The target, the toxin MazF: MGKFVKGDVVVVPFPFSDLSAAKRRPALVVATLTGDDVILCQITSKAITDNDALAISDSDFTSGGLRQDSNVRPNRIFTADSNIVLYRAGVLSPKKVQEVIAKIIQIISA

The starting minibinder, 71 residues long: DQYKKKQKKLDKYWQLYNENSGIMRKAKKKGDIKGAKKYARIMYYYLEKAKKYSDEDLSYEYRKLNRVLNQ

Folding the sequences together gives this model.
Amino acid sequence: MGKFVKGDVVVVPFPFSDLSAAKRRPALVVATLTGDDVILCQITSKAITDNDALAISDSDFTSGGLRQDSNVRPNRIFTADSNIVLYRAGVLSPKKVQEVIAKIIQIISA
Amino acid sequence: DQYKKKQKKLDKYWQLYNENSGIMRKAKKKGDIKGAKKYARIMYYYLEKAKKYSDEDLSYEYRKLNRVLNQ
């Protein structure tokens, strides 16, 4: 799998925490780390009650996209080996990426 | 093993679907109706392929593509 960079929207196998080992979930790359690690921010479907969630739609992608309107979850970040990435679904605009990163900083600085 | 092979095919079909979705959207932005329909038909082909391996309800995806194809 190739190297991933900030702004890439990738699809990863999600752990069985939602009762499905085969579950595929999109995530935003918010940082690349030394070695093969990345910091990912979860992306979930619509119908959100989380005040920290940031909506994304087709217009936020500079290439590719997702099948449905979604939300980036800045309060759901994690580090992963980039080898778990199944494929890149698209790339978010720099503006939306900066919005997400600013929200992450706000959350962890609070 | 058979499960892993099905998942790899499904992942590939969704990857191709997503790539063409980006191209279709750029055509729509330019007002290129014929181009948008061309890539919507390609997306439809991959959606049909993915349907064979997916247990998801794909009615939303079909509705979105049909709106483009029928414009």

The site ran from the target's helical D58 through a loop spanning F61 to Q68, and across strands bearing R24 and L86 to A89. The binder laid helix 1 along this surface, while helix 3 and the loop before it approached target D58, R67 and Q68. All structures and changes in binding described here were computed, not measured. Each round was compared with the parent, the best design up to that point.

## Round 1: E56Y

Carrying E56Y, the binder was predicted to interact far more weakly than the parent. Its loop glutamate had formed a salt bridge with target R67, which a neutral tyrosine cannot do. The variant could not be placed reliably, so blaming the lost charge is an inference.

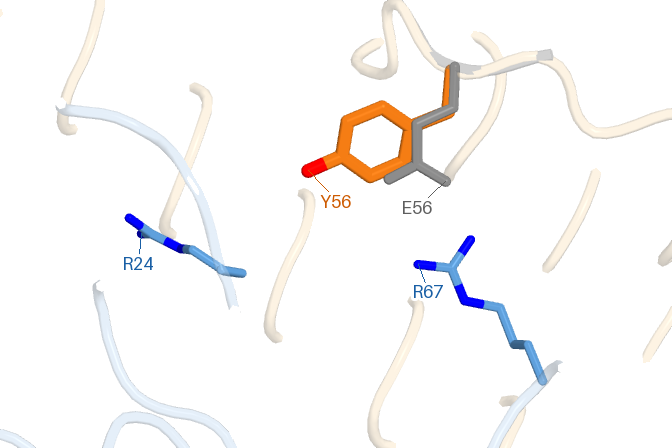
E56Y overlaid on the parent's pose, with the old side chain gray, the new one orange, and target R24 and R67 blue. Dashes in these pictures mark polar contacts in a single prediction; the text goes by what most predictions agree on, which may be fewer bonds.

## Round 2: Q15Y

The Q15Y variant was modelled as binding worse. Glutamine and tyrosine both rested against target Y87 from helix 1, so the ring found no new partner. The contacts do not explain the decline.

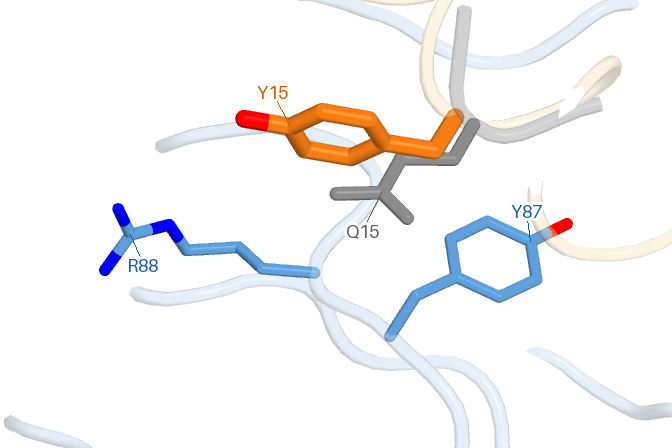
Q15Y beside target Y87 and R88.

## Round 3: G22S

With G22S, the predicted interaction suffered badly. The helix 1 glycine had just grazed target G64, and the serine variant had no dependable binding geometry. There may be little room for a side chain where helix and target loop meet.

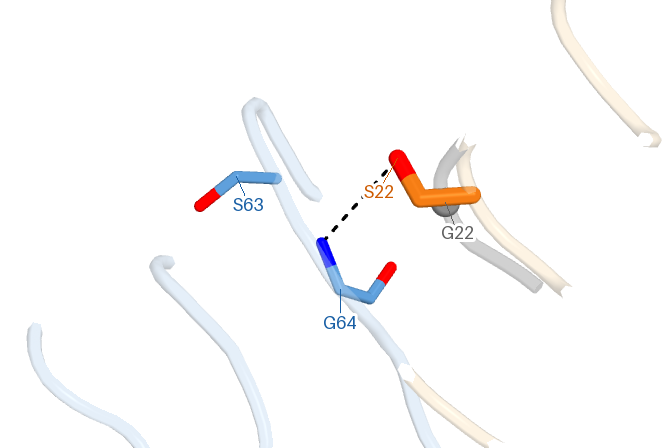
G22S with target S63 and G64.

## Round 4: R25K

R25K gave a far worse predicted binder. Lysine kept the contact and salt bridge from helix 1 to target D58, but lost arginine's hydrogen bonds to the target backbone at D58 and G64. Charge alone was apparently insufficient: arginine's broad guanidinium can bridge carbonyls that a single amine struggles to span.

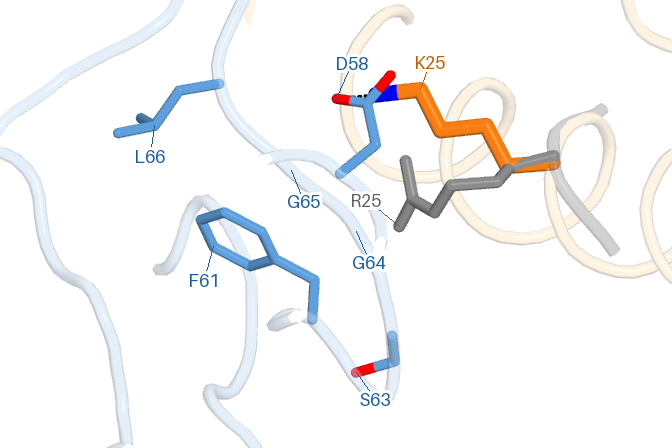
R25K among target D58, F61 and S63 to L66.

## Round 5: N18W/E61Y

Carrying N18W/E61Y, the modelled complex appeared much less stable than the parent. Binder N18 had touched target A89 from helix 1, and E61 had formed a salt bridge with target R67 from helix 3. No trustworthy arrangement emerged, and the bulky indole, the lost charge or both could be responsible.

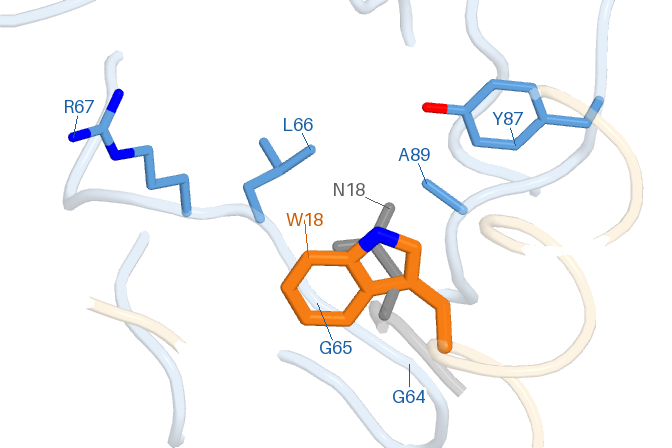
N18W with target G64 to R67, Y87 and A89.

## Round 6: Q7M

Under Q7M, the interface was expected to become stronger. Early in helix 1, glutamine had lain against target R24 and hydrogen-bonded to it, whereas methionine settled against target A22. A flexible nonpolar chain plausibly suited that alanine's methyl group. Q7M was carried forward.

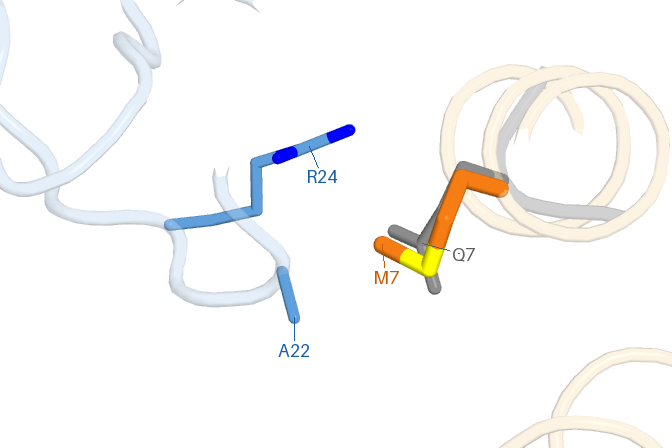
Q7M beside target A22 and R24.

## Round 7: M7E

With M7E, the binder formed a weaker computed interaction than its new parent. Glutamate gained a salt bridge to target R24, but both this position and binder Y3 lost their packing against target A22. Nonpolar contact seemed to be worth more here than pairing with the arginine.

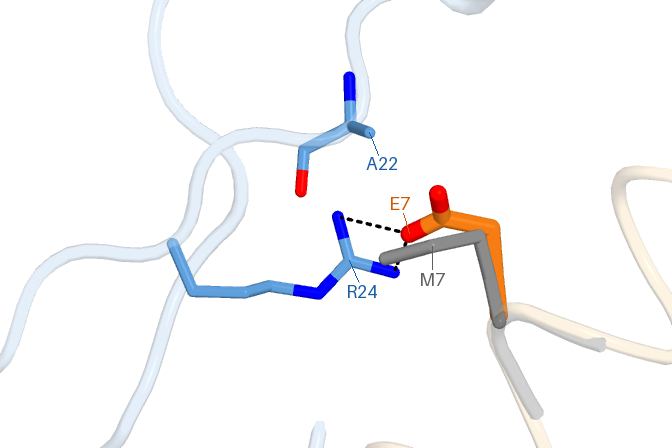
M7E with target A22 and R24.

## Round 8: E56G

The E56G variant was predicted to bind far worse. Again the loop's acidic partner for target R67 was removed, and again the binder's placement was uncertain. That glycine fared like tyrosine points to the missing carboxylate more than to size.

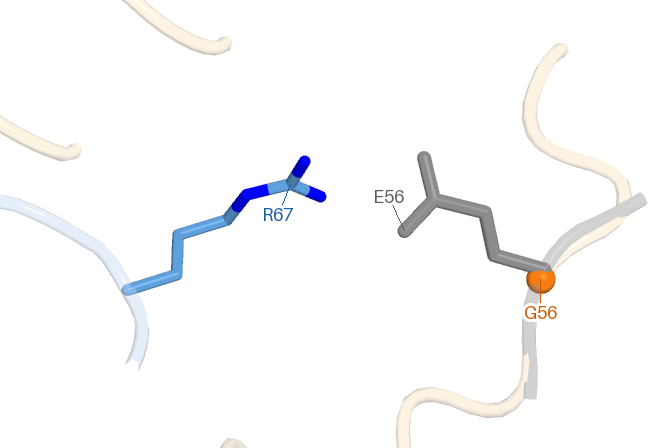
E56G and target R67.

## Round 9: N18F

The modelled interaction benefited from N18F. Asparagine had reached only target A89, while phenylalanine nestled among G65, L66, R67, Y87 and A89, apparently filling a hollow between the target's loop and strand. Binder D57 also gained a backbone hydrogen bond with target R67, as binder Y17 lost touch with that arginine.

An aromatic ring was therefore acceptable here, suggesting that the trouble in round 5 lay with tryptophan's size or with E61Y. N18F joined Q7M in the parent.

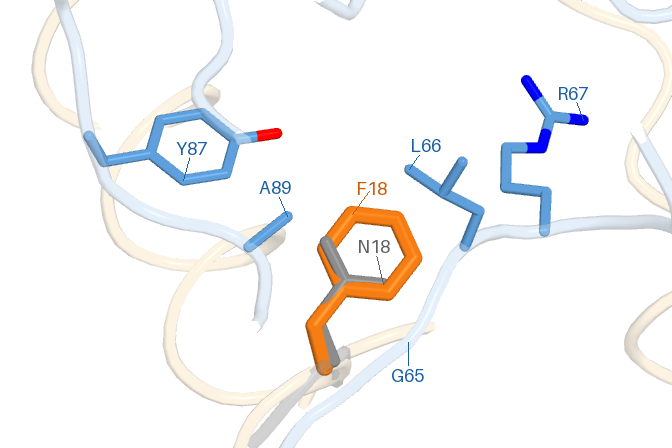
N18F among target G65, L66, R67, Y87 and A89.

## Round 10: S21L/G22E

S21L/G22E made a much worse binder in the prediction. Both helix 1 positions had only skimmed the target loop. Now leucine lay against target G64 and G65, and glutamate met target S63 and formed a salt bridge with R88. However, the backbone hydrogen bonds linking binder K26 to target T62 and binder D57 to target R67 disappeared. Either larger side chain may have disturbed the fit.

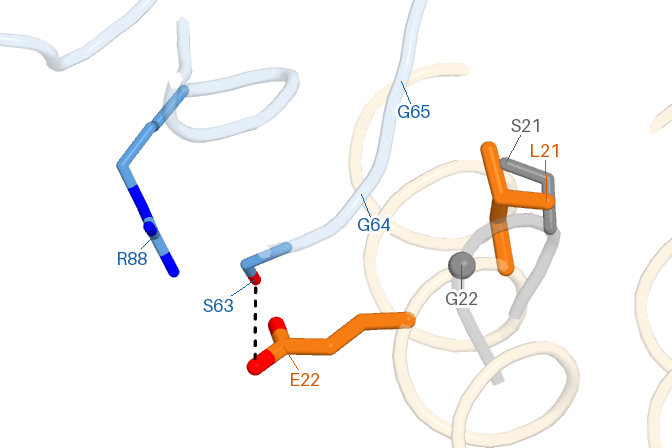
S21L/G22E with target S63, G64, G65 and R88.

## Round 11: Q15E/S21D

With Q15E/S21D, the computed complex looked far less stable than the parent. Binder Q15 had leaned on target Y87, and binder S21 had brushed target G64 and G65, but the variant's contacts could not be assigned. Repulsion between the new aspartate and target D58 is possible, though neither substitution was tested alone.

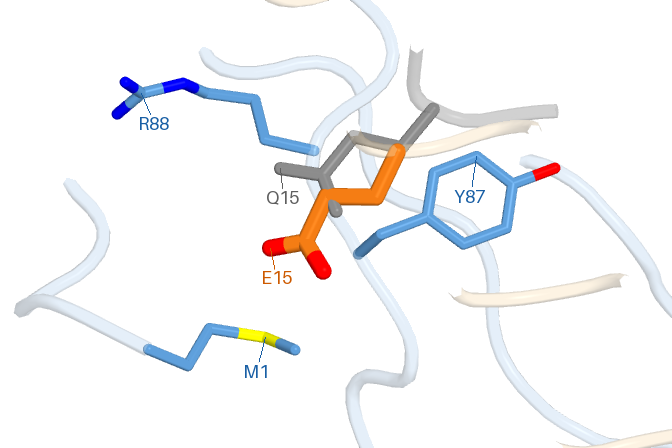
Q15E with target M1, Y87 and R88.

## Round 12: Y3H/S21K

Under Y3H/S21K, the interface was predicted to strengthen. At the start of helix 1, tyrosine had touched target A22 and hydrogen-bonded to its backbone; histidine bonded to the backbone of target S20 instead. Lysine replaced serine's glancing contacts with a salt bridge to target D58 and a hydrogen bond to the backbone of target L66. Binder R25 also gained a bond to the target backbone at F61.

A long, positive side chain suits an acid surrounded by carbonyls, but the credit cannot be divided between the substitutions. Both were carried forward.

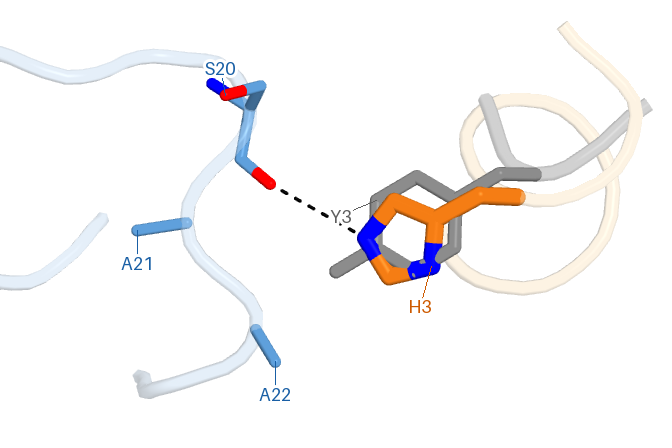
Y3H beside target S20, A21 and A22.

## Round 13: K21Y

Carrying K21Y, the binder had a weaker predicted hold on the target. Tyrosine touched and hydrogen-bonded to target D58, but gave up the salt bridge and the bond to target L66. Binder R25 also lost its bonds to the target backbone at D58 and F61, and binder K64 its salt bridge to D58. The ring probably disrupted this polar network.

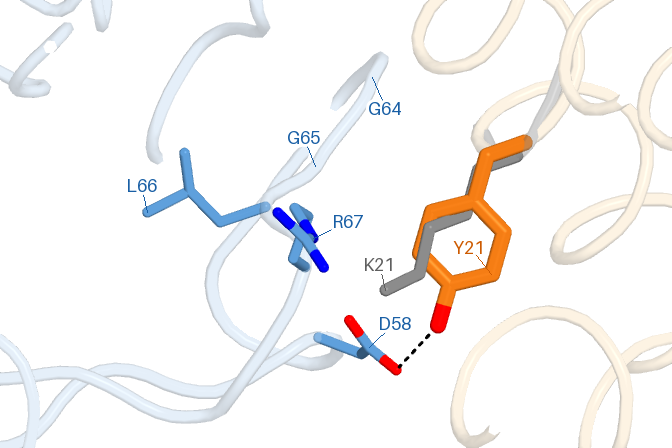
K21Y with target D58 and G64 to R67.

## Round 14: R25K

On the current parent, the R25K variant was computed to bind worse. Lysine stayed against target D58 and formed a salt bridge with it, but the hydrogen bonds to the target backbone at D58, F61 and G64 were gone. As in round 4, arginine's value seemed to lie in gripping the main chain.

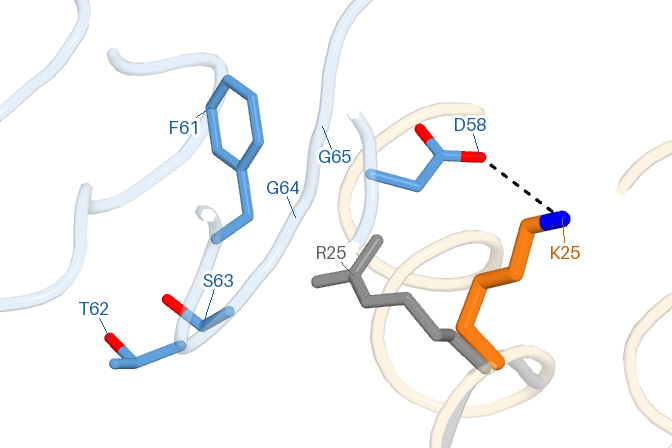
R25K beside target D58 and F61 to G65.

## Round 15: W14F/K21I

The predicted interaction suffered heavily with W14F/K21I. On helix 1, tryptophan had spanned target R67 and Y87, whereas the smaller phenylalanine reached only Y87. Isoleucine sat against target G64 and G65 without lysine's polar bonds. Binder R25 rearranged too, trading its bonds to the target backbone at D58, F61 and G64 for one at L66 and a salt bridge with D58. Either substitution could have been costly.

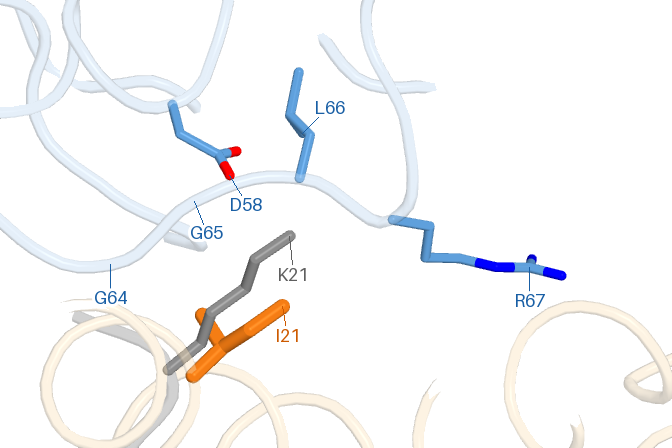
K21I with target D58 and G64 to R67.

## Round 16: Q15F/E56P

Q15F/E56P yielded a far poorer modelled binder. Phenylalanine kept glutamine's contact with target Y87, while proline reduced the salt bridge with target R67 to a faint touch. The result fits the earlier losses at binder position 56, although a ring at position 15 had also been unfavorable by itself.

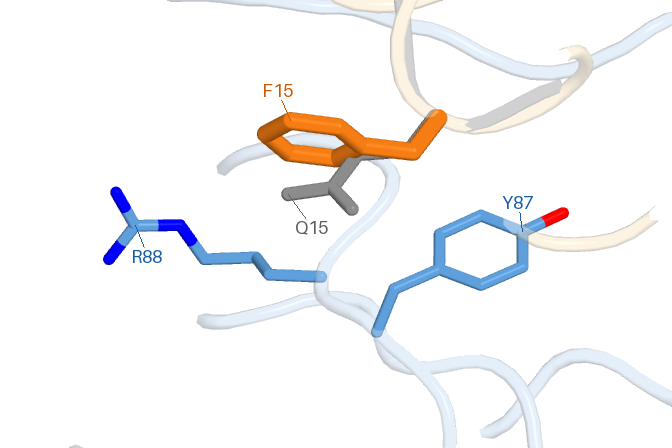
Q15F beside target Y87 and R88.

## Round 17: F18N

Carrying the reversion F18N, the complex appeared less stable in the prediction. Asparagine touched target G65 and A89 but not L66, R67 or Y87. Binder Y17 returned to target R67, while the hydrogen bonds from binder H3 to target S20 and binder D57 to target R67 were lost. This supported the idea that phenylalanine fills a space asparagine cannot.

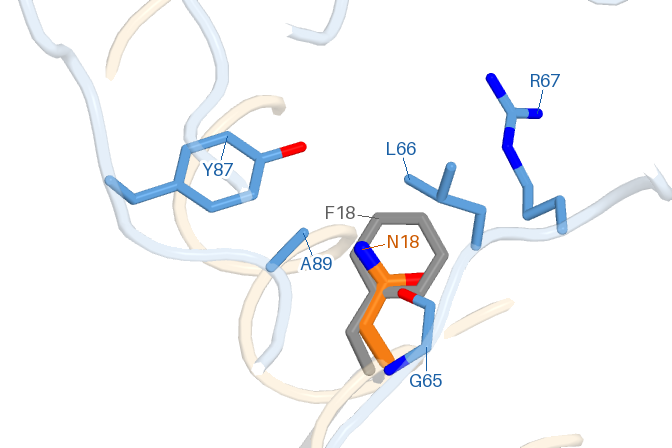
F18N among target G65, L66, R67, Y87 and A89.

## Round 18: L58Q

Under L58Q, the interface was expected to be about as strong as before, and the parent was retained. Both side chains only grazed target R67 from the binder's loop, consistent with a peripheral position. Binder H3 lost its bond to target S20 without evident cost, suggesting that this bond contributed little.

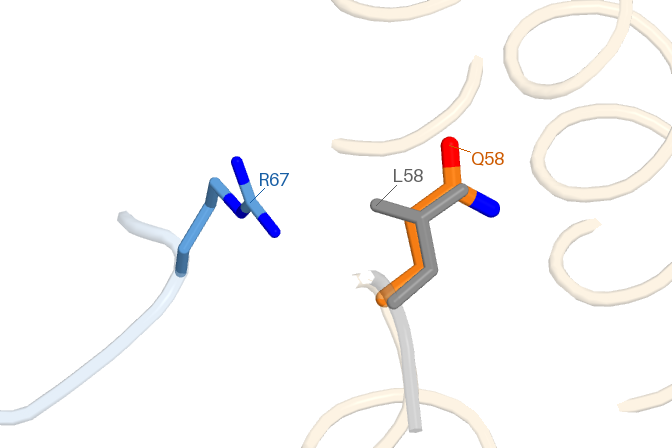
L58Q near target R67.

## The resulting design

The best design came from round 12 and carried Y3H/Q7M/N18F/S21K. It was predicted to bind far better than the starting design, with a confidently modelled interface.

Its sequence: DQHKKKMKKLDKYWQLYFENKGIMRKAKKKGDIKGAKKYARIMYYYLEKAKKYSDEDLSYEYRKLNRVLNQ

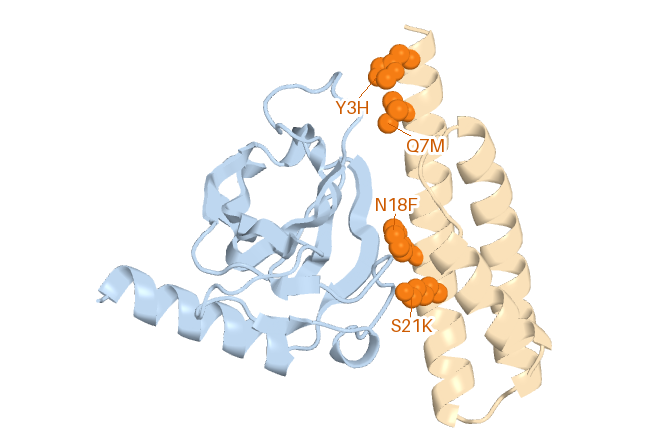
The whole final complex, with the target pale blue, the binder pale orange and the side chains changed from the start as orange spheres.

## What MazF wants from a binder

The predictions favored a helix with nonpolar side chains toward one end and basic ones toward the other. In the nonpolar stretch, binder M7 covered target A22 and R24, W14 spanned target R67 and Y87, and F18 fitted between the target's loop and strand. In the basic stretch, binder K21 paired with target D58, while position 25 needed arginine to hydrogen-bond to the target backbone. Outside that helix, the models strongly favored keeping binder E56 opposite target R67.

Salt bridges from binder D11, E61 and K64 to target R24, R67 and D58, respectively, were present at both start and finish, as was the bond from binder K26 to target T62. None of these binder positions was varied alone.

The predictions argued against removing the acid at binder position 56, adding one at 7, putting a ring at 15 or 21, or substituting lysine at 25. They also favored leaving glycine at 22. New contacts were a poor bargain whenever they came with the loss of hydrogen bonds to the backbone of the target's F61 to Q68 loop.